Residue swaps in a minibinder against a cytoplasmic protein

The target is a cytoplasmic protein, or possibly one domain of it.

Target sequence: MTQEKEIRWLGSSYRDLLAFPEEPRRQAGFQLGKIQAGLDPDDWKPFDTIGPGTREIRIREENGIFRVMYVTKFAEALYVLHCMQKKTQKLAPRDRLIAETRYRAIINDRKP

Starting minibinder: MEEDDEELYEEVKKLVEETFRKFFRREAKELSNMSLEEIIPSLDFYLGFQGYRTFPKDPKKAEIYFRVLDEILKRLKEKLEEEEQ

Predicted structure:
Amino acid sequence: MTQEKEIRWLGSSYRDLLAFPEEPRRQAGFQLGKIQAGLDPDDWKPFDTIGPGTREIRIREENGIFRVMYVTKFAEALYVLHCMQKKTQKLAPRDRLIAETRYRAIINDRKP
Amino acid sequence: MEEDDEELYEEVKKLVEETFRKFFRREAKELSNMSLEEIIPSLDFYLGFQGYRTFPKDPKKAEIYFRVLDEILKRLKEKLEEEEQ
């Protein structure tokens, strides 16, 4: 059995995921469960400009595309940085700033 | 009855109830900081997540599990909305 990482939710990311409609919320849970098991989610993109090892789960539903930004490269946990519904093709500047700030918070909290 | 797995339904319902108690016990401090509107989606996420991990190879049990989950969450949501009014 692969050792499963704890999920750590940064800022309001858990509440933001809970605000997803039921279908994308359940799909996000399924994809996060796969990541915990050491697998890749079904549809993801790298997002290293947020911080090294950052990825984005993409969940396509009839109401739009839902996104969960996460990092698994740290041994202690699977960190969820930000959850949002994409209204446009680009990541909004506000969402980018949120994710970058939370990534930096992980780095600052991790001490040798 | 057309649903010939009434015993399976009750078995799955007990599993959901046990998982609910574990969630509540584990997350009690977090839950005390949540609004009632947040508690329902939190239970849905946690119980749905556990369902996906428990029944990946048994679509019959998974279907029953998520049907039981939906029924319980709908009931809870209705009760909370009634009390807020």

Every structure and every effect on binding here is a computer prediction, not a measurement.

Step 1. M34→A/R53→K changes a binder loop and the binder's second helix. The starting design has no reliably modelled position on the target, so neither old residue has known contacts. Scoring the pair suggests unchanged binding. The variant cannot be placed reliably either, and the starting design remains the incumbent.

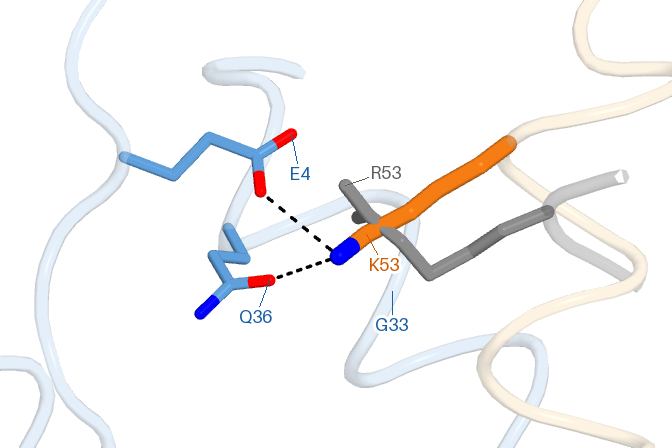
R53→K beside target E4, G33 and Q36, with the old side chain gray, the new one orange and target residues blue. The close-ups each come from a single predicted structure, whose polar contacts are dashed; the description keeps to bonds found in a majority of the models.

Step 2. F49→I replaces an aromatic ring on the second helix, its partners unknown, with a smaller, branched side chain. The predicted affinity stays flat. The model still finds no convincing arrangement, and the swap is set aside.

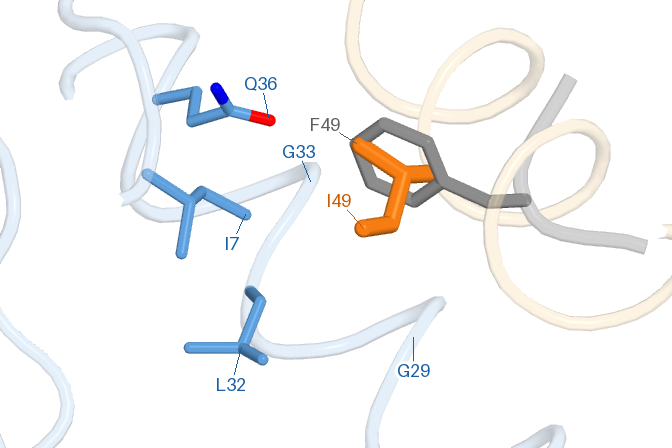
F49→I with target I7, G29, L32, G33 and Q36.

Step 3. F45→Y adds a hydroxyl to another unplaced ring, one helical turn earlier. Basically, it leaves predicted binding where it was. The complex remains too uncertain to interpret, and F45 stays.

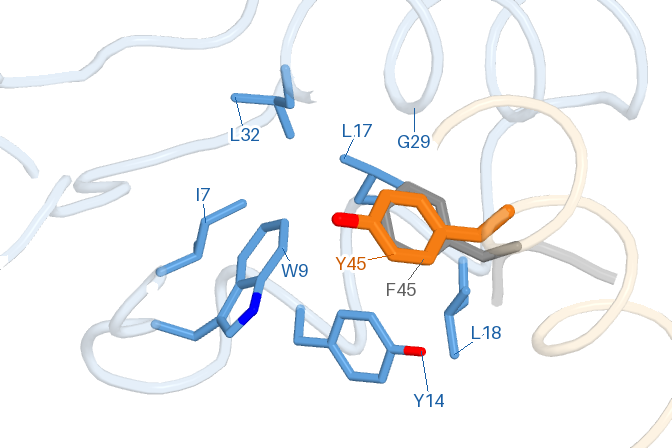
F45→Y with target I7, W9, Y14, L17, L18, G29 and L32.

Step 4. R53→L/D70→L trades charged residues on the second and third helices, neither with known contacts, for leucines. Our calculations indicate that this disfavors complex formation. With no dependable structure, the cause is unclear, and both swaps are dropped.

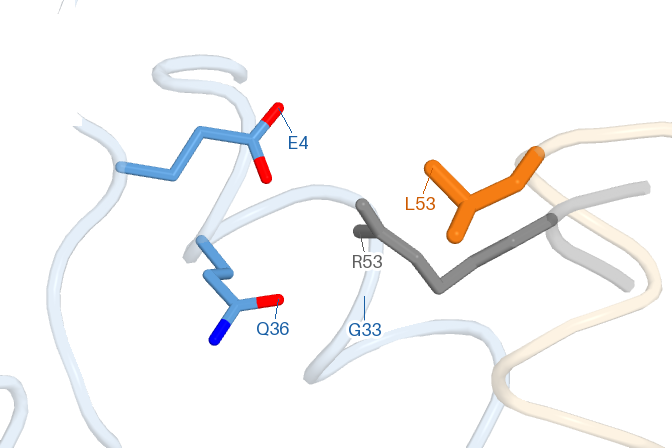
R53→L with target E4, G33 and Q36.

Step 5. F45→L/F49→I shrinks both of those unplaced phenylalanines at once. Scoring suggests better binding, and this becomes the incumbent. The binder now has a credible position: L45 rests against target W9, Y14, L17 and L18, and I49 against target I7 and G29. Smaller hydrophobic side chains probably fit this nonpolar patch better than two rings. F49→I alone made no difference, so F45→L appears necessary, though it is never tried by itself.

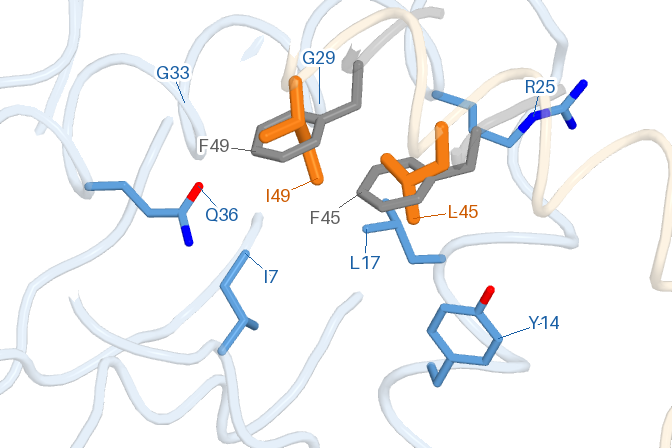
F45→L/F49→I with target I7, Y14, L17, R25, G29, G33 and Q36.

Step 6. L15→A trims a residue on the binder's first helix that has no consistent contact with the target. Predicted affinity is about level. A15 also stays clear, and although binder D44 and L45 gain contact with target R25, the swap is not kept.

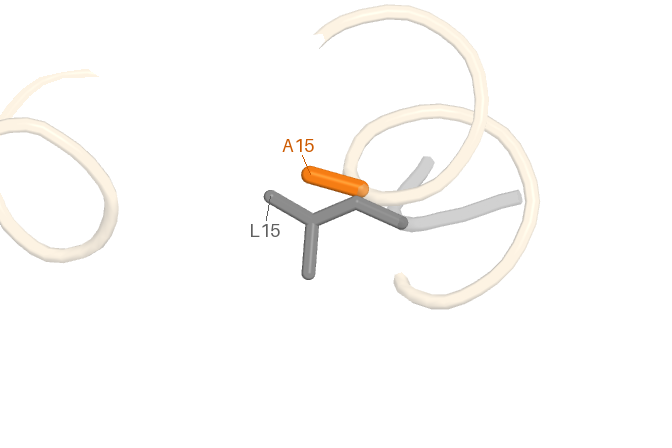
L15→A, with no target residue near enough to draw.

Step 7. D44→Q neutralizes a second-helix aspartate that forms salt bridges with target R25 and R26 but lies near the negative target E22. Basically, predicted binding goes nowhere. Q44 leans on E22 and hydrogen-bonds to R25. Relief from repulsion may offset the lost salt bridges, and D44 stays.

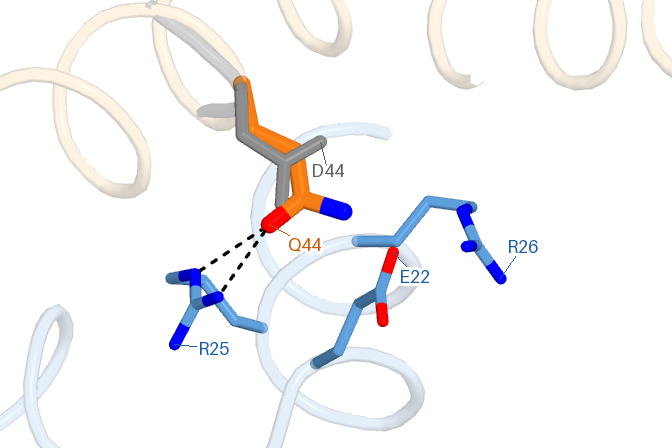
D44→Q with target E22, R25 and R26.

Step 8. G48→T adds a side chain to the second helix where glycine only grazes target G29 and F30. Our calculations indicate that it favors the complex, making a new incumbent. T48 nestles against target R26, G29 and F30, plausibly filling a gap between two facing glycines. Binder S42, R53 and P56 gain contacts with target L18, Q36 and A37, respectively. Binder F66 loses touch with target R26, while binder D70 is no longer near the like charge of target E22.

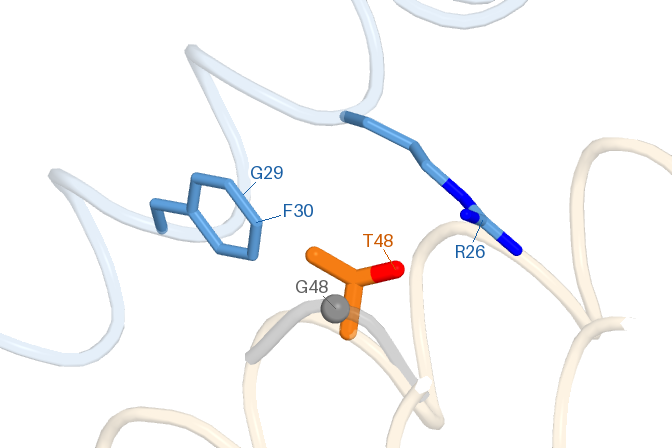
G48→T with target R26, G29 and F30.

Step 9. K57→I changes a binder loop lysine that just brushes target L39. Scoring suggests poorer binding, so K57 stays. I57 reaches target F30, but binder P56 comes off target A37. The new hydrophobic contact may come at the cost of the loop's fit.

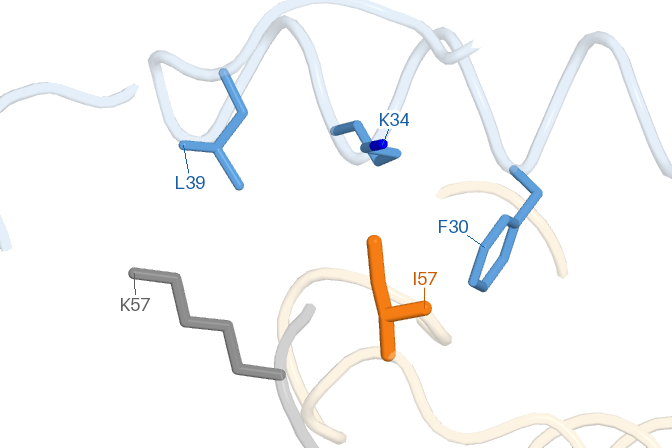
K57→I with target F30, K34 and L39.

Step 10. L45→I rearranges the binder side chain lying against target Y14, L17 and L18. Predicted affinity goes down, and leucine is retained. I45 keeps Y14 and L17 but exchanges L18 for target R25. Isoleucine branches closer to the backbone, so this patch seems to care about shape as well as hydrophobicity.

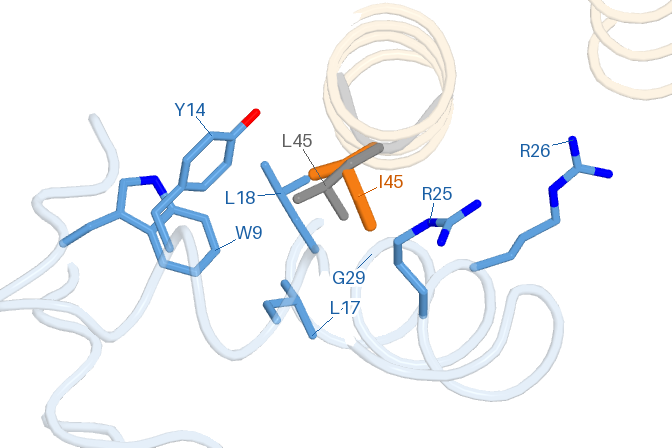
L45→I with target W9, Y14, L17, L18, R25, R26 and G29.

Step 11. I49→F/R53→N alters two binder residues: I49 touches target I7 and G29, while R53 lies along target E4, G33 and Q36, forming a salt bridge with E4. Basically, the pair pushes predicted binding far downward and is discarded. The model can no longer place the binder reliably. The ring may crowd the target helix, and asparagine cannot make the salt bridge, but the two effects cannot be separated.

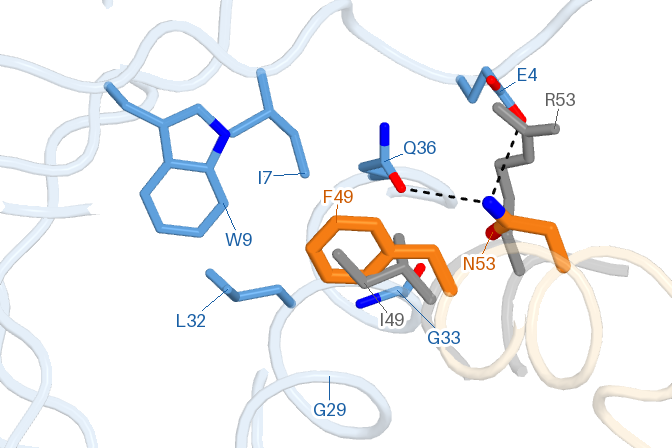
I49→F/R53→N with target E4, I7, W9, G29, L32, G33 and Q36.

Step 12. S42→R lengthens a second-helix residue that hydrogen-bonds to target Y14 and touches target L18. Our calculations indicate that it favors complex formation, and it joins the incumbent. R42 keeps the L18 contact but loses the hydrogen bond, and binder D44 no longer packs against target R26. These contacts do not explain the gain.

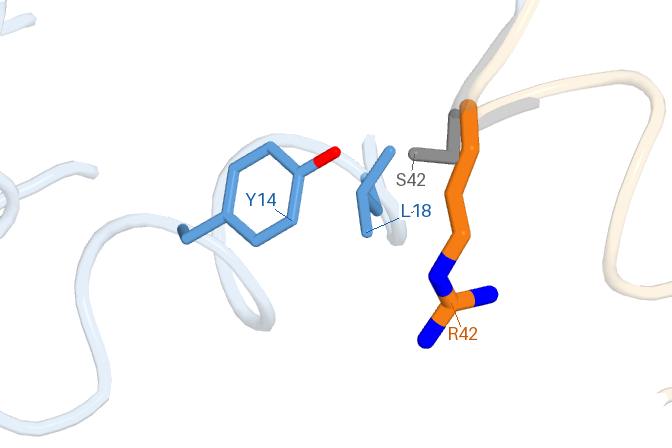
S42→R with target Y14 and L18.

Step 13. R53→K/A62→R changes the binder arginine that meets target E4, G33 and Q36, plus a third-helix alanine with no lasting target contact. Scoring suggests better binding, and both swaps carry forward. K53 keeps the same partners and the E4 salt bridge, R62 makes no stable contact, and binder P41 loses its packing against target R25. Nothing here accounts for the improvement or assigns it to either swap.

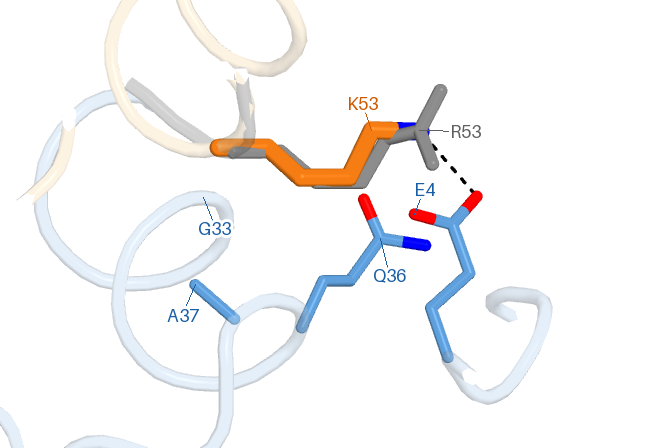
R53→K with target E4, G33, Q36 and A37.

Step 14. G51→M/K53→R enlarges a second-helix glycine with no regular target partner and replaces the lysine paired with target E4. Predicted affinity falls, so the incumbent holds. M51 meets target F30, and R53 leaves E4 to hydrogen-bond with target Q3 and the backbone of target T2. Binder Y52 gains target A37 and L39, while binder P56 loses A37. This end of the interface seems to shift unfavorably, and either swap could be responsible.

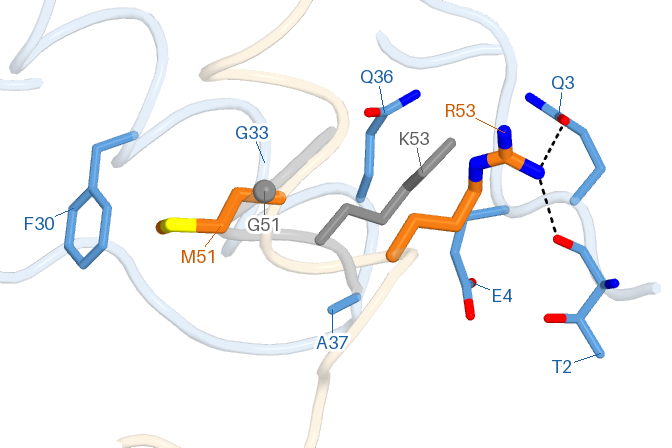
G51→M/K53→R with target T2, Q3, E4, F30, G33, Q36 and A37.

Step 15. Q50→K/K53→R combines the same swap of the E4-paired lysine with a change to a second-helix glutamine that skims target Q36. Basically, predicted binding does not move, and neither is kept. Both K50 and R53 form salt bridges with target E4. R53 also touches target G33, Q36 and A37 and hydrogen-bonds to the Q36 backbone. Arginine appears tolerable here, but a second positive charge on E4 brings no evident net benefit.

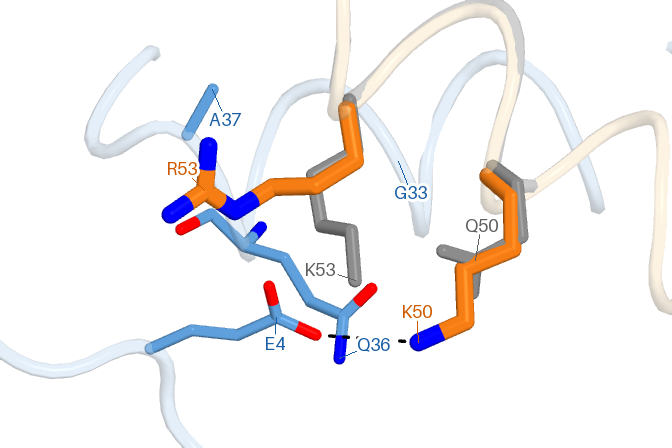
Q50→K/K53→R with target E4, G33, Q36 and A37.

Step 16. P41→T/G51→M replaces a second-helix proline in light contact with target L18 and R25, along with the glycine that lacks a partner. Our calculations indicate that this disfavors the complex, and it is dropped. T41 sits more closely against L18 and R25, and M51 again meets target F30. Binder D44 gains target R26 and binder Y52 gains target L39, but binder P56 loses target A37 and binder F66 loses F30. Methionine may be displacing its neighbors: both variants carrying it fare worse, though it is never tested alone.

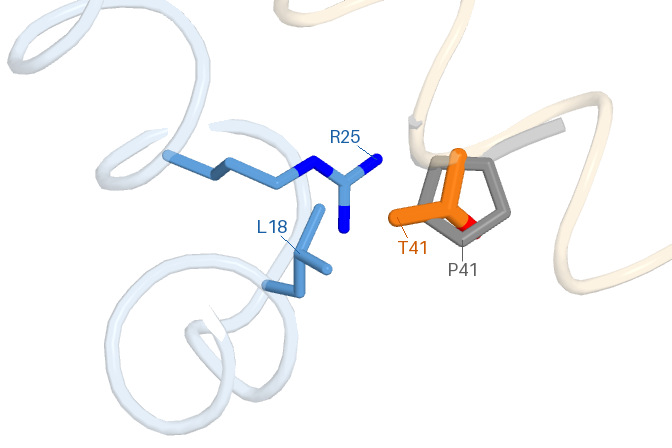
P41→T with target L18 and R25.

Step 17. R62→K keeps the positive charge at a third-helix position with no persistent target contact. Scoring suggests much poorer binding, so R62 stays. K62 touches target F30, binder D44 gains target R26, and binder P56 again loses target A37. Those changes hardly explain so large a drop. Arginine might support the binder's own structure, but that is a guess.

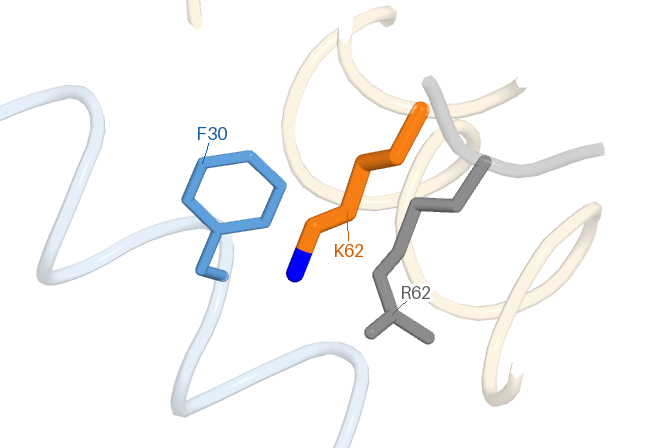
R62→K with target F30.

Step 18. P56→G removes the binder loop proline that rests on target A37. Predicted affinity is essentially the same, and the incumbent stands. G56 makes only glancing contact with target L39. Losing the A37 contact is apparently tolerable, so its loss in earlier steps may be a symptom of a shifted fit rather than the cause.

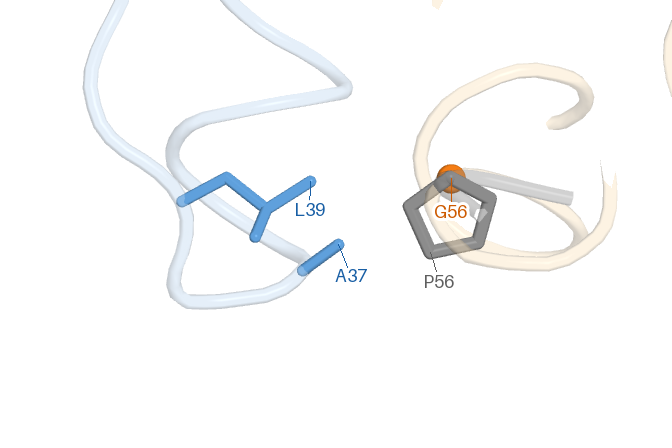
P56→G with target A37 and L39.

The best design is the incumbent from step 13, carrying S42→R/F45→L/G48→T/F49→I/R53→K/A62→R. It is predicted to bind far better than the start, with a confidently modelled interface.

Final sequence: MEEDDEELYEEVKKLVEETFRKFFRREAKELSNMSLEEIIPRLDLYLTIQGYKTFPKDPKKREIYFRVLDEILKRLKEKLEEEEQ

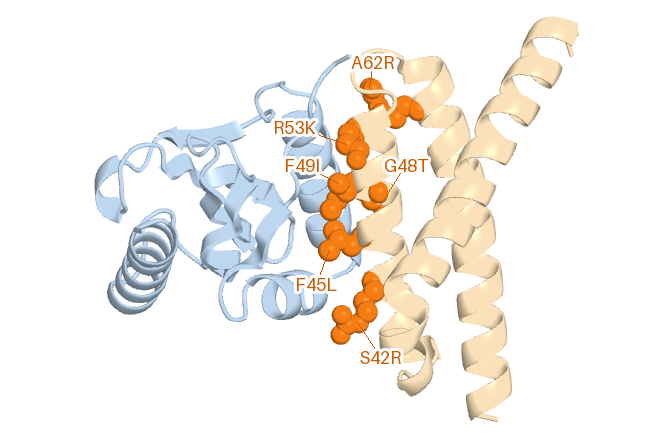
The final complex, with the target pale blue, the binder pale orange and side chains that differ from the start as orange spheres.

So what does this target want? The predictions favor a binder helix with modestly sized, well-shaped side chains at its center. Binder position 45 suits leucine, against target Y14, L17 and L18. Isoleucine at 49 covers target I7, G29 and L32. Threonine at 48 fills the space by target G29 and F30 and hydrogen-bonds to target R26. Binder aromatics sit beside this core, with Y52 on target F30, G33 and K34, and F66 on target R26 and F30.

Around the core, the favored design matches charges. Binder K53 pairs with target E4, binder D44 with target R25 and R26, binder D70 with target R26, and binder K77 with target E22, although glutamine serves about as well at 44. The predictions also favor arginine at binder position 42, and arginine over lysine at 62, for reasons the contacts leave open.

They argue against isoleucine at binder positions 45 and 57 and, on the weaker evidence of paired swaps, against phenylalanine at 45 or 49, methionine at 51 and an uncharged residue at 53. Extra contact is not enough in itself: every variant that brings position 51, 57 or 62 onto target F30 is predicted to bind worse.